A tryptophan on a strand of the eIF2 gamma C-terminal domain marks this binding site, where hydrophobic side chains lie beside a loop rich in arginine and lysine. The binder is a 71-residue helical minibinder. All structures and binding effects described here are computed, and none has been measured.

Target sequence: MLDLFPEVFGELEVNFFLLRRLIGVRTKGSEKQGKVSKLTKGEILMLNIGSMSSGARVIAVKNDLAKLQLTSPVCTSKGEKIALSRRVEKHWRLIGWGMIQAGTTIEVPPCPL

Starting binder sequence: GSDYEEFADIFRDFAKMFKNEEFEDLDSEELSDLLEDAQDMLEFFESINDSEYYQIFLKFFKKFVDYIKSQ

The predicted pose of the binder on its target:
Amino acid sequence: MLDLFPEVFGELEVNFFLLRRLIGVRTKGSEKQGKVSKLTKGEILMLNIGSMSSGARVIAVKNDLAKLQLTSPVCTSKGEKIALSRRVEKHWRLIGWGMIQAGTTIEVPPCPL
Amino acid sequence: GSDYEEFADIFRDFAKMFKNEEFEDLDSEELSDLLEDAQDMLEFFESINDSEYYQIFLKFFKKFVDYIKSQ
């Protein structure tokens, strides 16, 4: 049954893809653009989900699926595309993107929109 | 809110790299990685290909491909 309203989630399962290289402004005399290392359990990411953003702790990673515990609940739905960023040298830098496969809902007031 | 605006910064960051032609200083491994990353991004976000930001990125990506062919 299709849901007319996005659910509110505290935890997401995301099918993700990582960039091979960091993307951004090249301002220093670096010899090469840095490679993106794989996700590690416990690290903190920034997620962009629609018009919202939330920090997320990586709980588990298996192949191209990750469980992420959100620091702020988000209003979203299965199939939504997201962006993943890692903090590198005091800046959030895009490391990849993904698609929400599942999530753990929480009881909160209905989504504002 | 339009879904297109949520991804504007992503497309803009990629477009800056190609617009500034910073790829001319890259070695073959870096160029291959960037080509694959850009192709993956274009495929993943195809559903919003009518977005202004997607189209700007695509324009500069074509410039990047032309550079590769000229090597």

Initially, binder helix 2 runs from the target's basic loop (R20, R21, K32, K35) to its strand residues W97 and K81, while helix 1 meets target G50, L94 and I23. Every change is made in the binder, and each variant is compared with its parent, the best design so far.

## Variant 1: D33Q

The predicted effect of D33Q on affinity is detrimental. In helix 2, D33 lies against target R20 and R21, forming a salt bridge with R21. Neutral glutamine yields no reliable pose, suggesting that the charge matters.

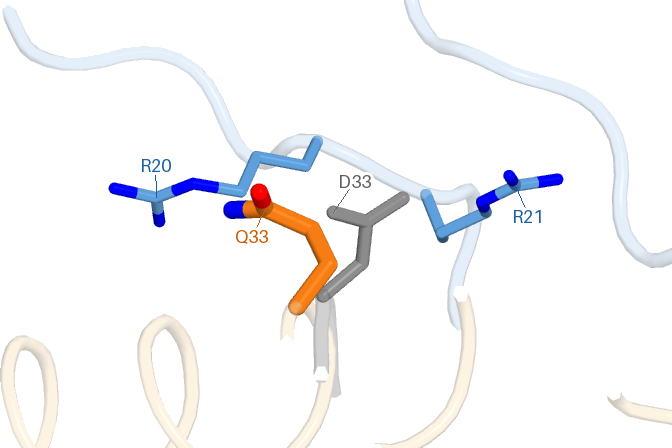
D33Q overlaid on the parent's pose, with the old side chain gray, the new one orange, and target R20 and R21 blue. In every panel, a dashed line is a polar contact in that particular model; the text follows the consensus of the predictions, so the two can differ.

## Variant 2: E6A

The computed binding outcome for E6A is a gain, and the change is kept. In helix 1, glutamate rested against target G50; alanine contacts target N48 and makes a backbone-to-backbone hydrogen bond with G50. The smaller side chain probably lets the helix approach more closely.

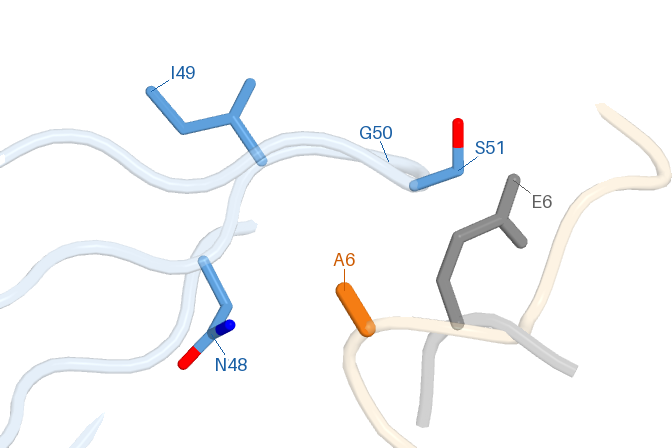
E6A beside target N48, I49, G50 and S51.

## Variant 3: E30W+M41I+F45Q

Judged against the parent, E30W+M41I+F45Q confers greatly diminished predicted binding. Binder E30 touched target R21 and K32 and hydrogen-bonded to the Q33 backbone, while binder M41 and F45 covered target W97. The variant cannot be placed with confidence, and no single change can be blamed.

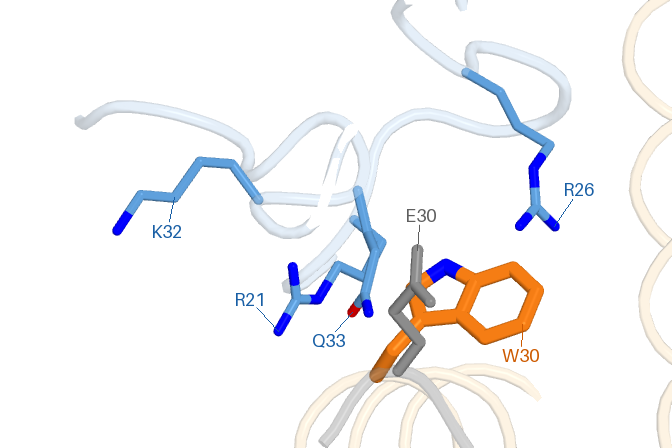
E30W with target R21, R26, K32 and Q33.

## Variant 4: D33W+F44W+S47E

With D33W+F44W+S47E, modelled affinity slips. Binder W33 still touches target R20 and R21 but forms no salt bridge, and binder E29 loses its bridges to target R21 and K35. Binder W44 gives up contact with target F17. These losses apparently outweigh a new bridge from binder E47 to target K81.

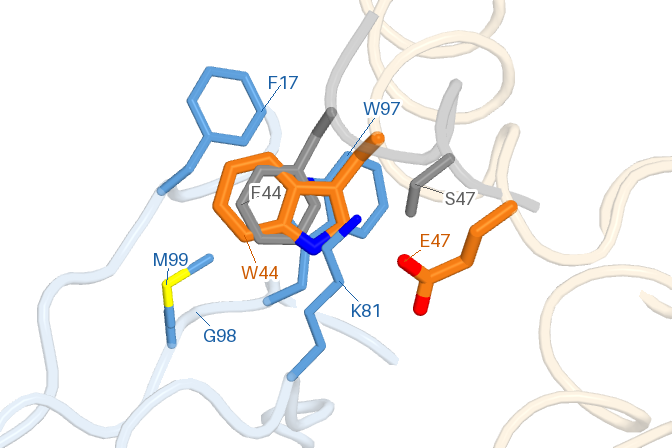
F44W and S47E near target F17, K81 and W97.

## Variant 5: D9F

D9F leaves predicted target engagement comparable to the parent's and is not adopted. The helix 1 aspartate had no stable contact, whereas phenylalanine reaches target N48. Added contact alone seems insufficient here.

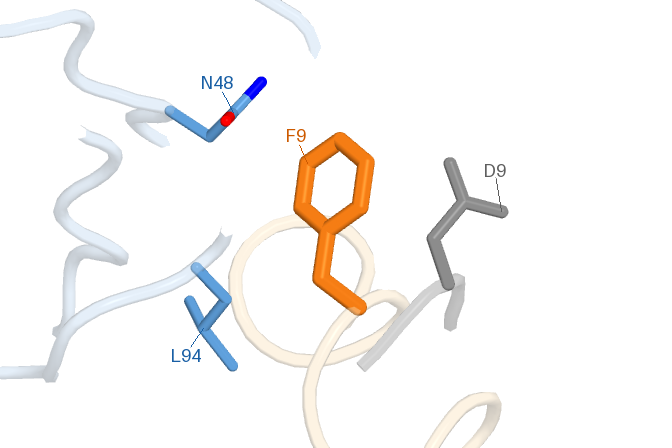
D9F near target N48 and L94.

## Variant 6: D33W+E36Q+F44Y

The expected effect of D33W+E36Q+F44Y on affinity is severely detrimental, and no dependable pose emerges. The variant removes acids paired with target R21 and R20 and adds a hydroxyl to the ring lying against target F17 and W97. Any of these could contribute.

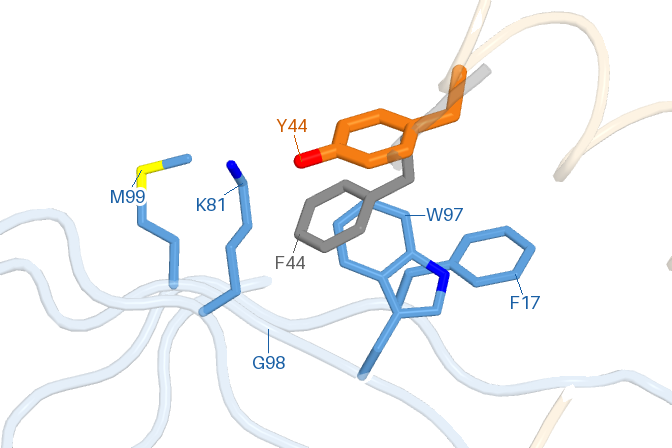
F44Y among target F17, K81, W97 and G98.

## Variant 7: S47D

For S47D, the computed binding outcome is a wash, so serine stays. This binder loop position trades a hydrogen bond with target K81 for a salt bridge, perhaps gaining little because water competes for the charges.

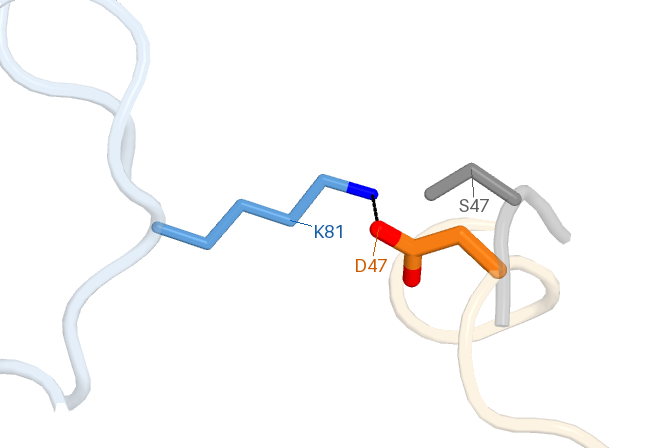
S47D beside target K81.

## Variant 8: E30D

Relative to the parent, E30D confers sharply diminished predicted binding. Aspartate bridges to target R21 but loses glutamate's contacts with target K32 and Q33. The binder shifts, breaking the bridges from its E29 and D33 to R21 and from its D27 to K32. Reach therefore appears important even with charge conserved.

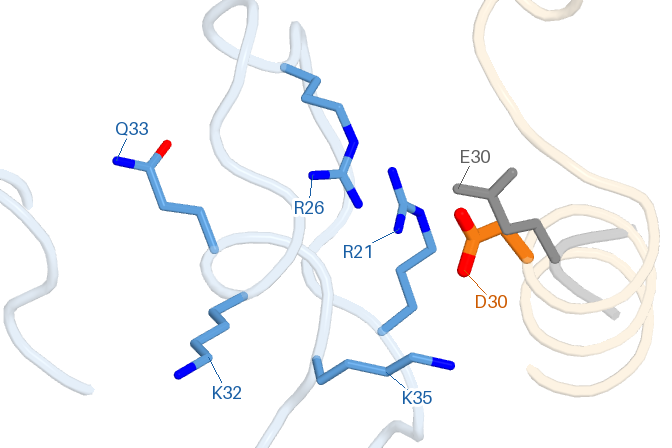
E30D with target R21, K32, Q33 and K35.

## Variant 9: D37E

With D37E, modelled affinity falls steeply, and the binder's placement becomes uncertain. In helix 2, D37 hydrogen-bonds to the backbone of target R20 and R21 and pairs with the R20 side chain. An extra methylene probably disrupts this precise geometry.

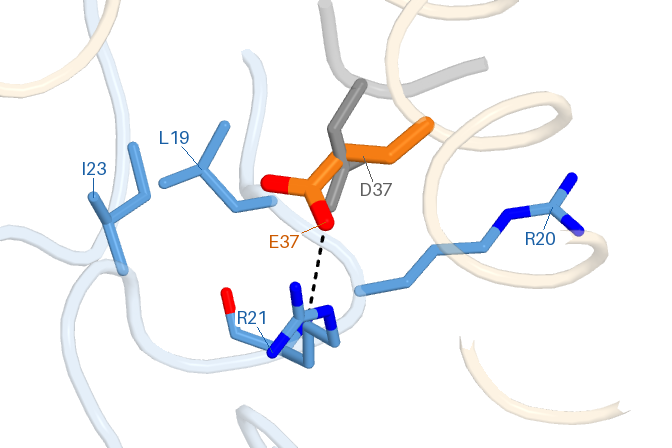
D37E against target L19, R20, R21 and I23.

## Variant 10: A6Q+D25E+D37L

A6Q+D25E+D37L greatly reduces predicted target engagement, leaving no credible pose. Leucine cannot reproduce the hydrogen bonds of binder D37, and glutamine restores bulk near target G50. Binder loop residue D25 only grazed target R26, making it a less likely cause, although the effects are not separated.

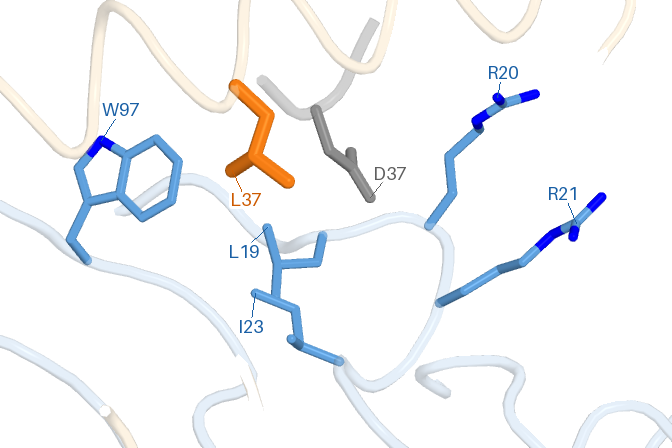
D37L with target L19, R20, R21 and W97.

## Variant 11: D33Y

The computed effect of D33Y on affinity is strongly detrimental, with no well-defined complex. Like glutamine and tryptophan, tyrosine cannot form the salt bridge to target R21. Bulk alone is an unlikely explanation, since one variant carrying tryptophan here retains a pose.

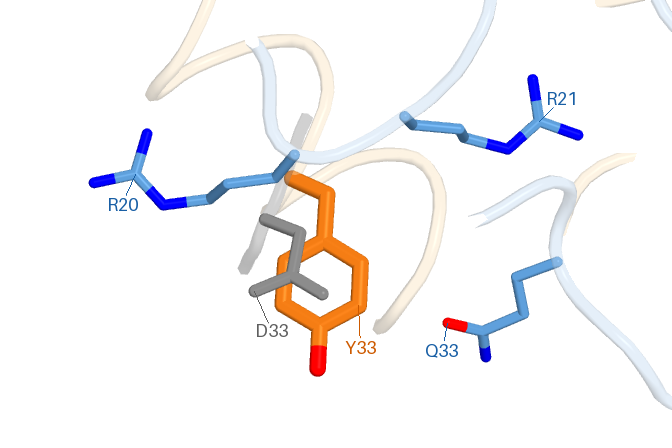
D33Y near target R20, R21 and Q33.

## Variant 12: F45S

The predicted binding outcome for F45S is a loss. Late in helix 2, phenylalanine leans on target K81 and W97, whereas serine makes no lasting contact. The cost probably reflects lost nonpolar packing.

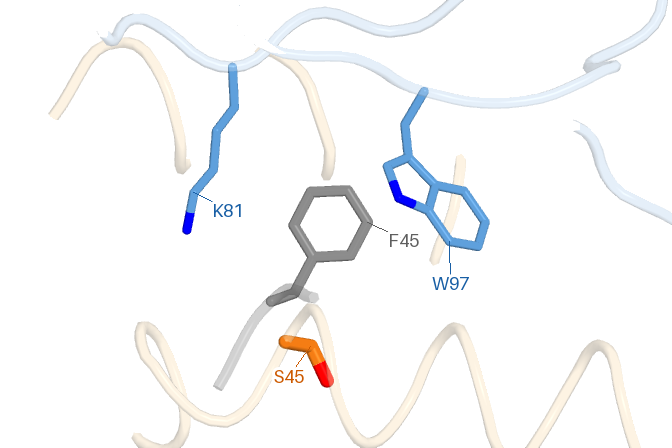
F45S beside target K81 and W97.

## Variant 13: A6V

Against the parent, A6V confers diminished modelled binding. Valine only brushes target N48, S85 and W92 and lacks alanine's backbone hydrogen bond to target G50. Its branched side chain may prevent helix 1 from seating closely.

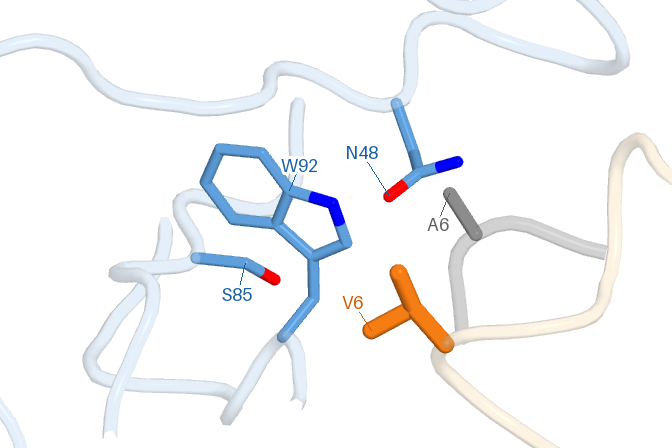
A6V with the parent overlaid on the variant's pose, near target N48, S85 and W92.

## Variant 14: E5P+D9F+D13E

With E5P+D9F+D13E, predicted affinity climbs, and all three helix 1 changes are carried forward. Proline settles against target G50 and S51, which glutamate only skimmed. Where neither aspartate held a contact, F9 meets target L94 and E13 meets target I23 and L94. Because D9F alone is neutral, the gain presumably requires at least one of its companions.

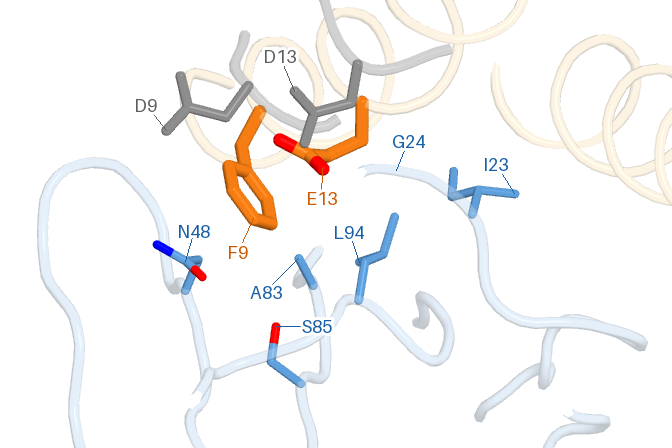
D13E and D9F near target I23, N48 and L94.

## Variant 15: F9W+F14Y+M41R

Computed target engagement is much reduced by F9W+F14Y+M41R, and the pose is unresolved. The parent's F9, F14 and M41 together contact target L94, L19, I23 and W97. This hydrophobic surface may tolerate the added bulk, hydroxyl or positive charge poorly.

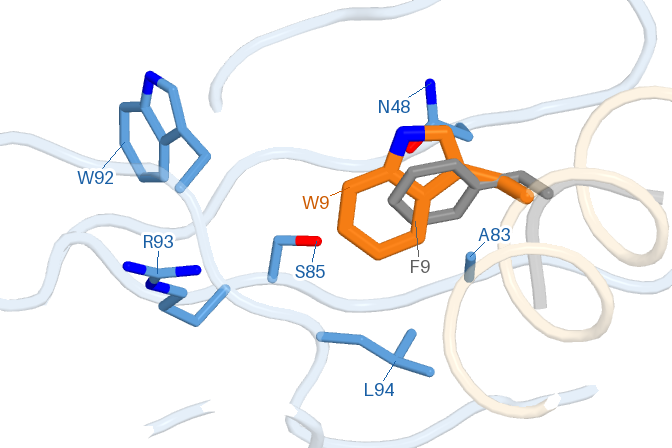
F9W among target N48, A83, W92 and L94.

## Variant 16: I10V

The expected effect of I10V on affinity is beneficial, and this variant becomes the parent. Valine keeps isoleucine's contacts with target L94 and W97 but releases A83. Binder D3 gains a salt bridge to target K81, and binder F9 reaches target N48, suggesting that the smaller residue lets helix 1 settle differently.

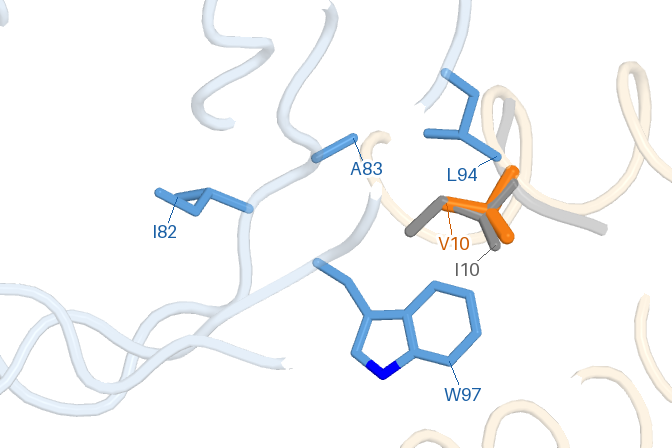
I10V with target I82, A83, L94 and W97.

## Variant 17: D40P

The modelled binding outcome for D40P is a large loss. Proline touches target F17 and W97 but forfeits aspartate's salt bridge to target R20, and it may distort helix 2. The binder moves, separating its D3 from target K81 and its P5 from target G50.

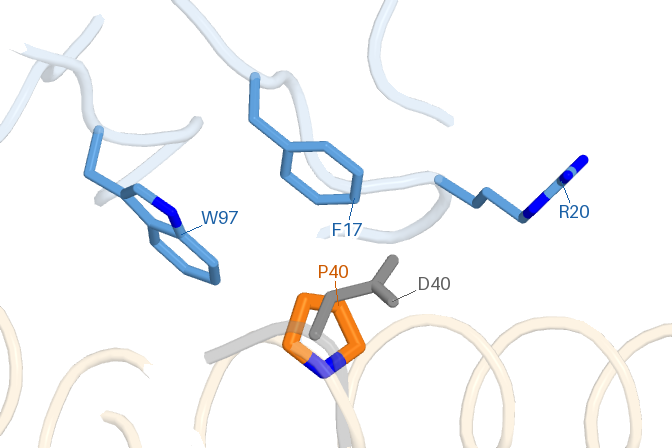
D40P near target F17, R20 and W97.

## Variant 18: M41F

Judged against the parent, M41F confers improved predicted binding and is retained. Both side chains contact target W97 from helix 2, but a rigid aromatic ring may fit the indole better than flexible methionine. Elsewhere, binder A6 gains contact with target K81, while binder F14 loses target L19.

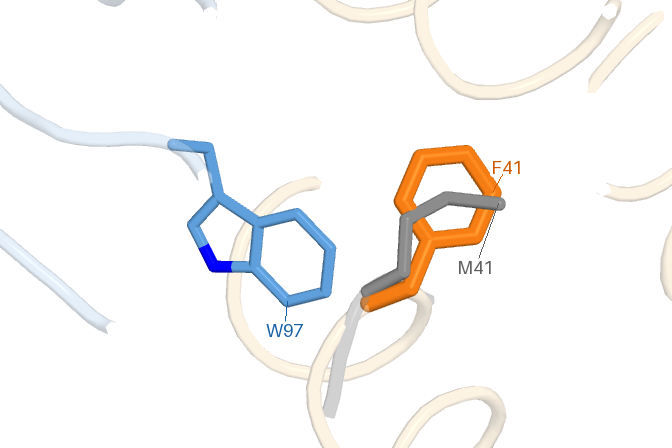
M41F beside target W97.

## The resulting design

The best design carries E5P+E6A+D9F+I10V+D13E+M41F. It has a confidently modelled interface and is predicted to bind far better than the starting design.

Final binder sequence: GSDYPAFAFVFREFAKMFKNEEFEDLDSEELSDLLEDAQDFLEFFESINDSEYYQIFLKFFKKFVDYIKSQ

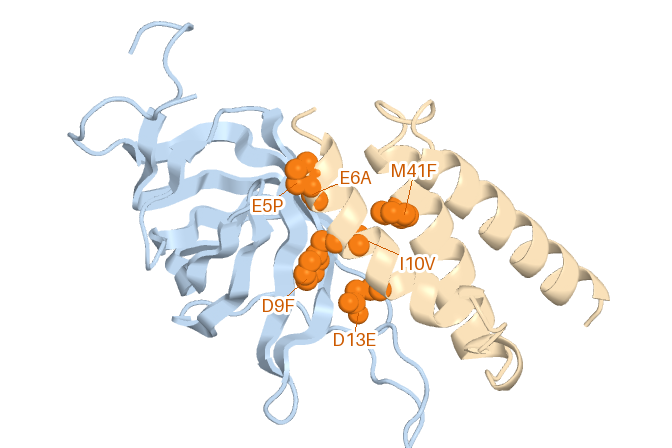
The final complex, with the target pale blue, the binder pale orange and side chains that differ from the start as orange spheres.

The predictions favor an acidic face on helix 2, with binder E29, E30, D33, E36, D37 and D40 opposite the target's basic loop. Length matters along with charge: glutamate is preferred at 30 and aspartate at 37. Around target W97 and K81, they favor phenylalanine at binder positions 41, 44 and 45, while 47 accepts serine or aspartate.

On helix 1, they favor compact residues, alanine at 6 and valine at 10, together with P5, F9 and E13 as a set. They disfavor neutralizing binder D33, shortening E30, lengthening D37, replacing F45 with a small polar residue, and placing proline at 40.